# Side-chain changes in a minibinder against an F5/8 type C domain

The target was an F5/8 type C domain-containing protein from Entelegynae, a group of spiders, and the sequence used may be a single domain of it.

Target sequence: MIDLSSPLSGAQVVMASSNDAKFPPQNILDGKSDTFWTTTGLYPQTFVLTLSEAADVKTITIQSYNIKDLRIEKSTKENPVEFEDVIETGLESTEGTPQQKSFSPPLCEAKYLKFIIKSGYDHFCAVYKVVVNGISL

The site consisted mostly of loops, which presented aromatic and aliphatic side chains among polar ones and exposed backbone groups. An 88-residue minibinder met it with three strands, loops and the start of a helix.

Starting binder sequence: QIDSYSKEGNTRKAERVQELPDGRIAVIKAKYYFDPNKPPNPFQPAEYAELDVTFVDKDGNEVQYDGTIEKGEDSSDVAKEVIEEELQ

Co-folded model of the target and the binder:
């Protein structure tokens, strides 16, 4: 099992729909539970990760705040295009504490993961951390 | 980035520009108001929001919605419903 979300191994956030200078999208992958990316309002909000290598994704863990409906898509292409469905799910309201949710998608080969925050419990969401583990192809 | 965003004191502003299937442009503006008596923090819920949805074409601007969004209501859902109703 490999950490596919380590910036030291080349993982990065390659796109985000919001970019607040105090809470930038790069905070999603810095491995810290006390830094975060915040959305700027209006749904949906989206970010895209490049994994450190193309792999069979086994576990995706997200620590967040205020996310209600979340969709994850994947791509195996050289560029972040032609995304395919992975999961669509709801997160519970936690009223002032961070949410944590893990996903174990069956047979998920990916180079890129797209996270689509379709709705939230208030106007703004935060993403503290995303961790992606998997197996080399 | 697909949105613009700014902060001024106890307010935040967001704007989205969206092309519509009929060739018009929807300009969605939201302004979120926070309690001025509390310290700023990124997780403070907005007390209310103002929402404007305007359709723009070569002939000018047509306001489709201009109103207040109460705490607990989703300004994005209201904007989506306004746009969908006008495109019917």
């Amino acid at each position: 099992m490999i950490d596919l979300s380590s910036p030291l191994s080349g993982a990065q956030v390659v796109m985000a729909s919001s970019n607040d200078a105090k809470f930038p999208p790069q905070n999603i992958l810095d491995g810290k539970s006390d830094t975060f990316w915040t959305t700027t309002g209006l749904y949906p909000q989206t970010f895209v990760l490049t994994l450190s290598e193309a792999a069979d994704v086994k576990t995706i863990t997200i620590q967040s705040y205020n996310i209600k409906d979340l969709r994850i898509e994947k791509s195996t292409k050289e560029n972040p295009v032609e995304f395919e469905d992975v999961i669509e799910t709801g997160l519970e309201s936690t009223e002032g504490t961070p949410q944590q949710k893990s996903f174990s998608p069956p047979l998920c080969e990916a180079k890129y993961l797209k996270f689509i925050i379709k709705s939230g419990y208030d106007h703004f969401c935060a993403v503290y951390k995303v961790v992606v583990n998997g197996i080399s192809l | 980035q697909i949105d613009s965003y700014s902060k001024e004191g106890n307010t935040r502003k967001a704007e989205r520009v969206q092309e519509l299937p009929d060739g018009r442009i929807a300009v969605i503006k939201a302004k979120y108001y926070f309690d001025p008596n509390k310290p700023p923090n990124p997780f403070q819920p907005a007390e209310y929001a103002e929402l404007d949805v305007t359709f723009v074409d070569k002939d000018g601007n047509e306001v489709q919605y201009d109103g207040t969004i109460e705490k607990g209501e989703d300004s994005s859902d209201v904007a989506k419903e306004v746009i969908e109703e006008e495109l019917q």

All structures and binding outcomes here were computed, and none was measured. Each round altered the working design, the best binder up to that point. Residues belong to the binder unless identified as the target's.

## Round 1: Ser75Tyr

Ser75, at the start of the helix, only grazed target Leu42 and His123. Replacing it with tyrosine was predicted to be harmful. No reliable pose emerged, so crowding by the large ring was only a possible explanation.

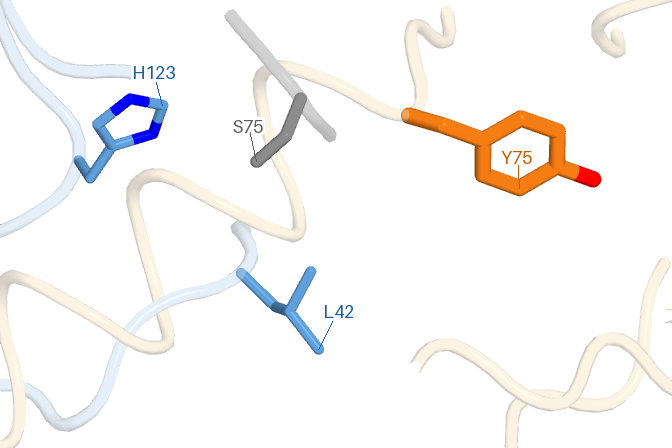
Ser75Tyr overlaid on the earlier pose near target Leu42 and His123, with the old side chain gray, the new one orange and target residues blue. Dashes in these pictures mark polar contacts in a single prediction; a bond that most other predictions lack is treated as absent in the text.

## Round 2: Tyr5His and Arg16Tyr

Tyr5, in strand 1, lay against target Asp20 and Thr40. Arg16, in strand 2, rested on target Leu42 and hydrogen-bonded to the target backbone at Leu42, Tyr43 and Pro44. Predicted affinity decreased with the two changes, and the binder could not be placed with confidence. Tyrosine lacks arginine's multiple hydrogen-bond donors, but either change could have been responsible.

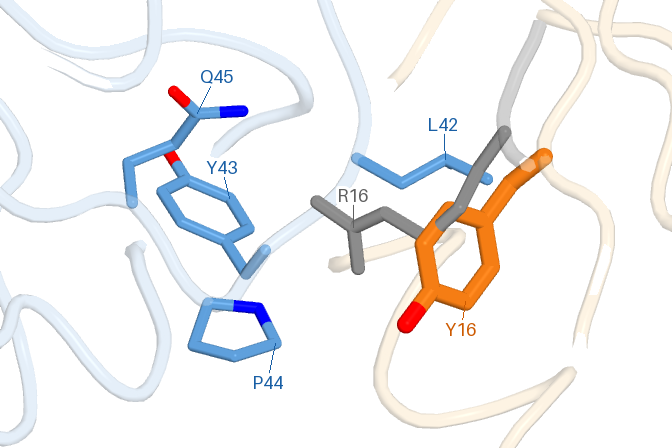
Arg16Tyr beside target Leu42, Tyr43, Pro44 and Gln45.

## Round 3: Asp74Asn

Asp74, in the loop before the helix, brushed target Tyr43. The change to asparagine was expected to help and entered the working design. Asn74 lightly touched target Tyr43, Gly120, Asp122 and His123, while Asp3 lost a hydrogen bond to target Gln45 and Phe34 came off target Phe124. These contacts did not explain the gain, though removing a negative charge near target Asp122 may have eased repulsion.

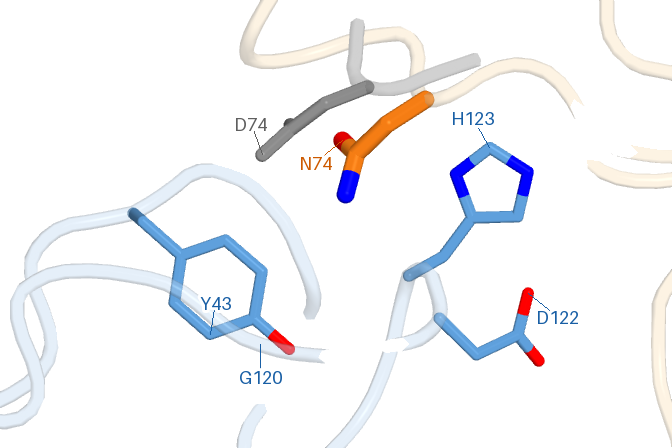
Asp74Asn near target Tyr43, Gly120, Asp122 and His123.

## Round 4: Lys38Leu and Phe43Leu

Of these loop residues, Lys38 had no lasting target contact, whereas Phe43 lay against target Phe36, Tyr65 and Ala126. The variant was superior by the score, and both changes were carried forward. Leu43 retained contact with target Tyr65 and Ala126, and Pro42 now reached target Thr38. The smaller side chain may have let the loop settle, although this round did not separate the changes.

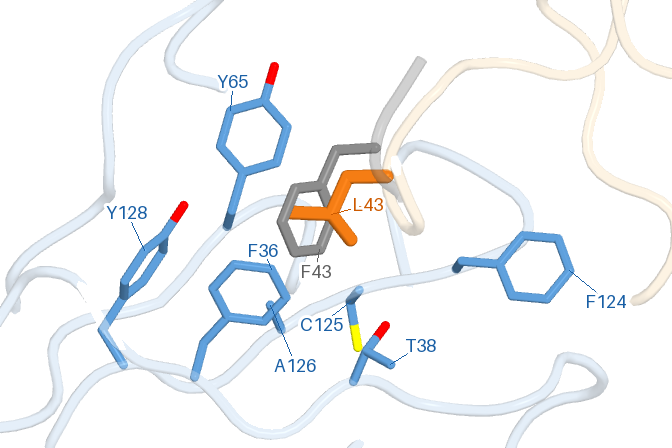
Phe43Leu among target Phe36, Thr38, Tyr65, Ala126 and Tyr128.

## Round 5: Phe34Val and Pro42Trp

In the working design's loop, Phe34 again touched target Phe124, and Pro42 nestled against target Phe23, Phe36 and Thr38. Changing both was expected to hurt. Val34 made no steady contact, and Trp42 merely skimmed target Tyr65 and Gly96. Ile69 gained packing on target His123, and Asn74 traded its hydrogen bond to target Asp122 for packing, apparently too little to replace the lost loop contacts.

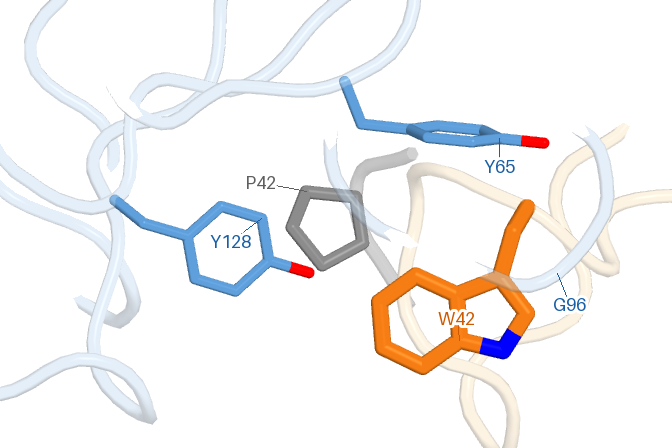
Pro42Trp near target Tyr65, Gly96 and Tyr128, with the old binder overlaid on the new pose.

## Round 6: Tyr5Val and Ser75Asn

Tyr5 now rested on target Thr40 and Phe124, and Ser75 hydrogen-bonded to target His123 through both backbone and side chain. The variant was expected to be a much weaker binder. Val5 touched target Asp20, and Asn75 kept neither bond. Although Asp3 gained bonds to target Ser17 and Thr40, Lys7 lost its salt bridge to target Asp20, and Asn74 its bonds to the backbone of target Gly120 and Asp122. Disruption of both polar regions probably contributed.

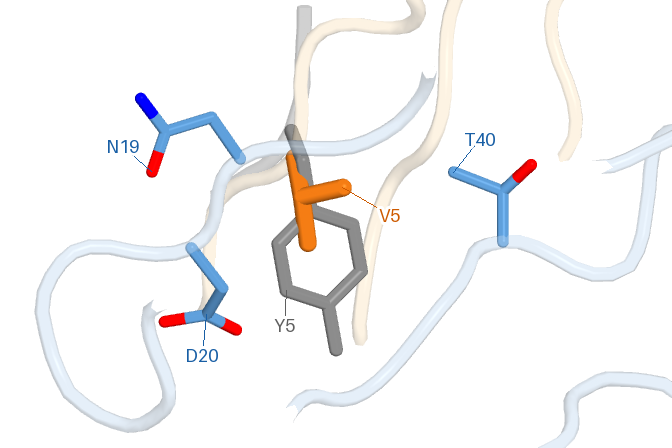
Tyr5Val near target Asn19, Asp20 and Thr40, with the old binder overlaid on the new pose.

## Round 7: Tyr5Asp and Ala30Met

Tyr5 contacted target Thr40 and Phe124, while Ala30, in strand 3, scarcely reached target Leu42. The pair of changes was inferior by the score. Asp5 still touched target Thr40 but brought a like charge close to target Asp20. Met30 pressed on target Leu42, which lost its contact with Ile28 and its hydrogen bond from Arg16. Repulsion, crowding or both may have been responsible.

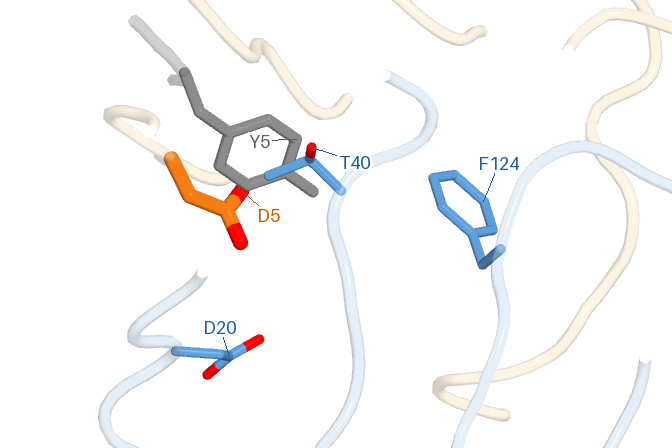
Tyr5Asp beside target Asp20, Thr40 and Phe124.

## Round 8: Ala30Glu and Leu43Arg

Ala30 sat at the edge of target Leu42, and Leu43 against target Tyr65 and Ala126. Making both charged was predicted to be very harmful. There was no dependable pose to inspect, but burying charges against largely nonpolar surfaces would plausibly be costly.

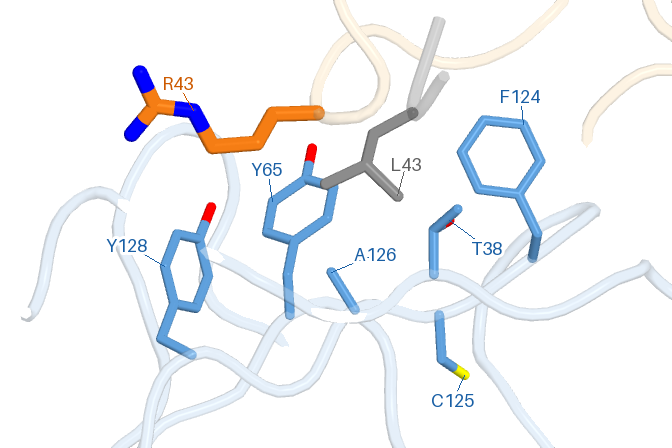
Leu43Arg among target Tyr65, Phe124, Ala126 and Tyr128.

## Round 9: Tyr5Leu

Tyr5, lying on target Thr40 and Phe124, was changed alone. Predicted affinity decreased sharply. Leu5 touched target Asp20 instead, and the Lys7 salt bridge and both Asn74 bonds to the target backbone disappeared. These wider losses suggested that tyrosine helped seat the whole binder in a way that leucine could not.

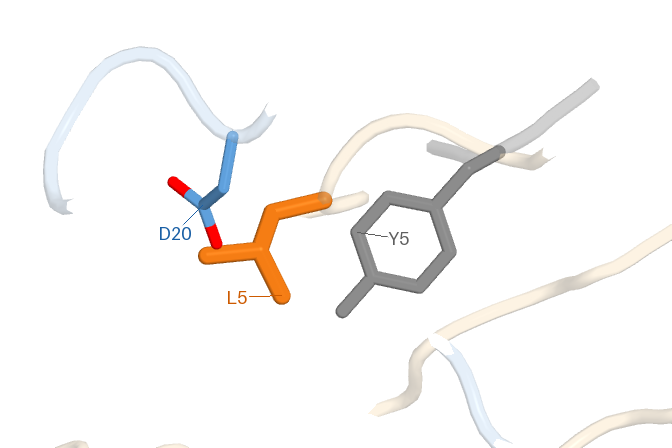
Tyr5Leu beside target Asp20, with the old binder overlaid on the new pose.

## Round 10: Ala30Leu

Ala30 made only glancing contact with target Leu42. Enlarging it to leucine was expected to hurt considerably. Leu30 packed against that residue while Ile28 lost it, as had happened with methionine. Lys7 and Asn74 also lost their links to target Asp20 and Asp122, respectively, despite new contacts from Asp3 and Tyr5. The extra bulk seemed to displace existing packing.

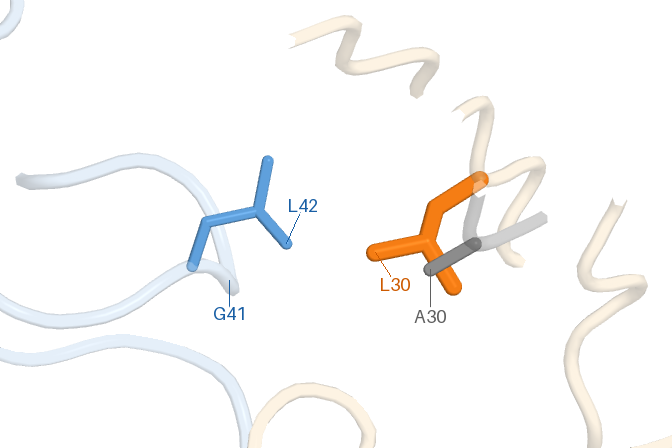
Ala30Leu beside target Gly41 and Leu42.

## Round 11: Leu43Phe

Leu43, resting on target Tyr65 and Ala126, was returned to phenylalanine with Leu38 still present. The result was far inferior by the score. Phe43 reached target Phe36, Tyr65 and Tyr128 but left target Ala126, and Pro42 came away from target Thr38. This isolated a preference for leucine, perhaps because the ring kept the loop from seating closely.

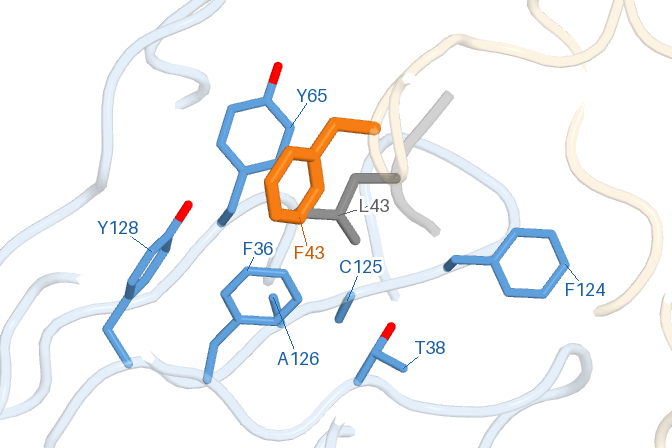
Leu43Phe among target Phe36, Thr38, Tyr65, Ala126 and Tyr128.

## Round 12: Tyr5Leu and Lys7Phe

On strand 1, Tyr5 met target Thr40 and Phe124, and Lys7 formed a salt bridge with target Asp20. Together the changes were predicted to be strongly harmful. Leu5 touched target Ser18, Asp20 and Thr40, Phe7 found no stable partner, and Ser75 lost its backbone bond to target His123. Since Tyr5Leu alone had fared badly, the salt bridge's own value remained uncertain.

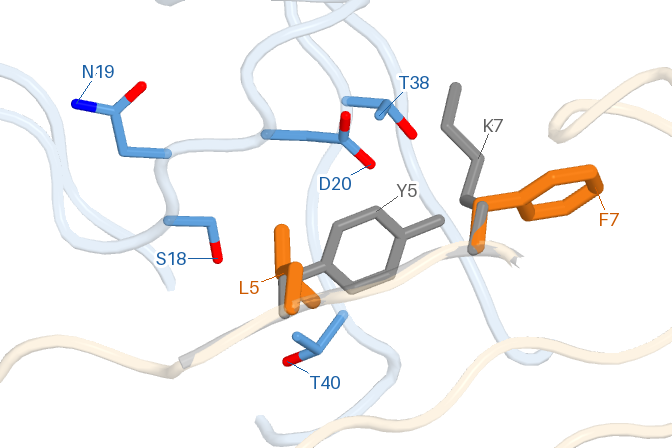
Tyr5Leu and Lys7Phe near target Ser18, Asp20 and Thr40, with the old binder overlaid on the new pose.

## Round 13: Ser75Ile

Ser75 held target His123 through backbone and side-chain hydrogen bonds. The isoleucine variant was expected to be a weaker binder. Ile75 simply packed against that histidine, and neighboring Asn74 lost its bonds to the target backbone. Nonpolar contact appeared to be a poor substitute for this polar network.

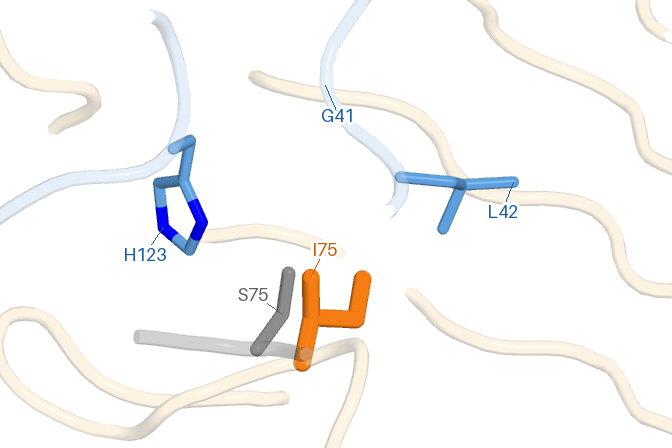
Ser75Ile beside target Gly41, Leu42 and His123.

## Round 14: Ile25Lys and Asn74Ile

Ile25, in strand 3, had no persistent target contact, while Asn74 bonded to the backbone of target Gly120 and Asp122. Predicted affinity decreased greatly, and the pose was uncertain. Isoleucine cannot supply an amide's hydrogen bonds, a likely cause, though Lys25 might also have disturbed the binder's fold.

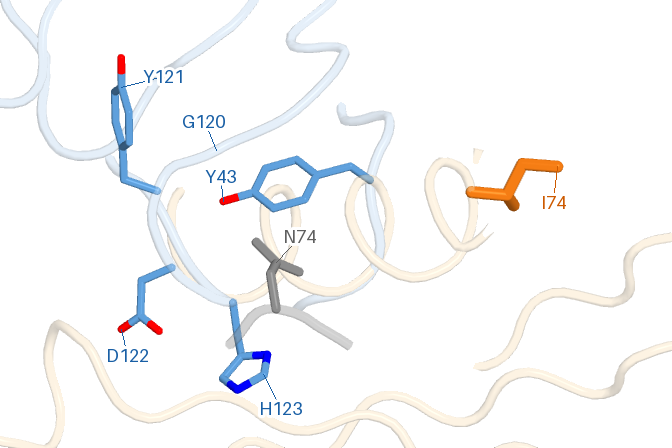
Asn74Ile overlaid on the earlier pose near target Tyr43, Gly120, Asp122 and His123.

## Round 15: Ala14Val and Pro40Asp

Ala14, in strand 2, touched target Leu42, and the loop residue Pro40 had no steady partner. The changes were predicted to be very helpful, and both joined the working design. Val14 covered target Gly41, Leu42 and Phe124, while Asp40 formed a salt bridge with target Lys22. Fuller packing and charge pairing were both plausible contributors, but neither was tested alone.

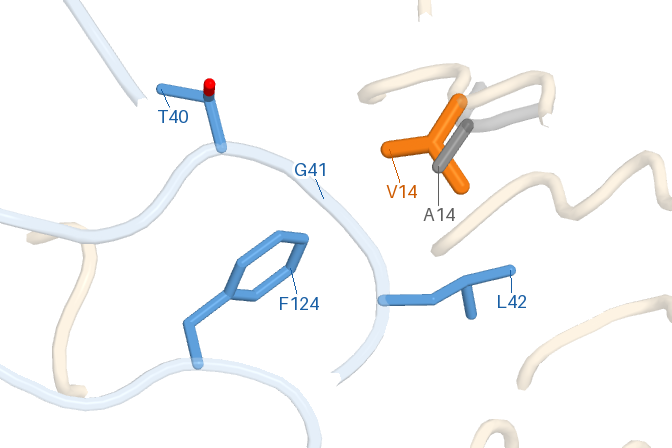
Ala14Val beside target Thr40, Gly41, Leu42 and Phe124.

## Round 16: Tyr5Ile and Tyr32Phe

Tyr5 now hydrogen-bonded to target Asp20 and lay on target Thr40. Tyr32, in strand 3, leaned on target His123 and Phe124. Replacing both was expected to hurt substantially. Ile5 touched the same partners without the hydrogen bond, and Phe32 kept its contacts and added target Gly41. Lys7 lost its salt bridge, and Val14 left target Gly41 and Phe124. The resemblance to round 9 pointed toward position 5, without excluding an effect of Tyr32Phe.

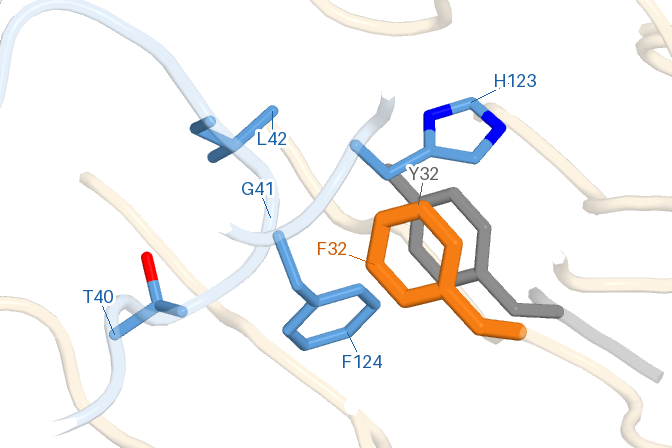
Tyr32Phe near target Gly41, His123 and Phe124.

## Round 17: Leu43Met and Asp77Gln

Leu43 fitted against target Phe36, Tyr65, Cys125 and Ala126, and Asp77, in the helix, grazed target Lys68. The variant was markedly inferior by the score. Met43 exchanged target Phe36 for target Phe124, and Gln77 made no lasting contact. Val14 and Arg16 lost some contacts, while Asp3 gained bonds to target Ser17 and Thr40. A shifted fit or lost attraction to the target lysine could have explained the decline.

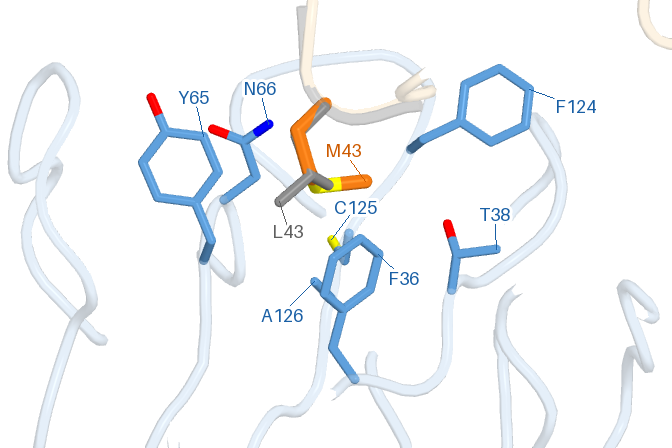
Leu43Met among target Phe36, Tyr65, Phe124, Cys125 and Ala126.

## The resulting design

The best design came from round 15 and carried Ala14Val, Lys38Leu, Pro40Asp, Phe43Leu and Asp74Asn. It was expected to be a much stronger binder than the start, and its interface was modelled with confidence.

Final binder sequence: QIDSYSKEGNTRKVERVQELPDGRIAVIKAKYYFDPNLPDNPLQPAEYAELDVTFVDKDGNEVQYDGTIEKGENSSDVAKEVIEEELQ

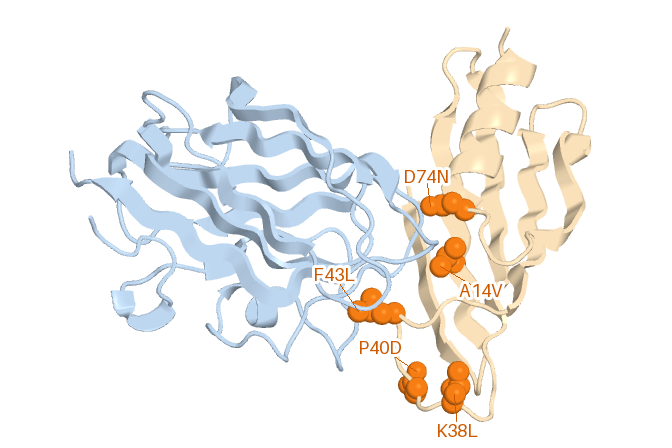
The final complex, with the target pale blue, the binder pale orange and side chains that differ from the start as orange spheres.

## What this target wants from a binder

The predictions favored close packing around target Leu42 and Phe124, supplied by Arg12, Val14, Arg16, Ile28, Tyr32 and Phe34, with a small alanine at position 30. On the patch around target Phe36 and Tyr65, they favored Pro42 beside a compact Leu43.

Polar contacts surrounded this packing. Tyr5 and Lys7 engaged target Asp20, and Asp40 paired with target Lys22. Arg16, Ser76 and a neutral Asn74 bonded to exposed target backbone, while a small Ser75 held target His123. Val14 and Asp40 were supported only as a pair, and Leu38 had no demonstrated role.

Single changes argued against leucine at 5 or 30, phenylalanine at 43, aspartate at 74 and bulky residues at 75. Paired changes suggested, less firmly, avoiding other replacements of Tyr5, charges at 30 and 43, and tryptophan at 42. Overall, the predictions favored added contact only where the surrounding packing and hydrogen bonds largely survived.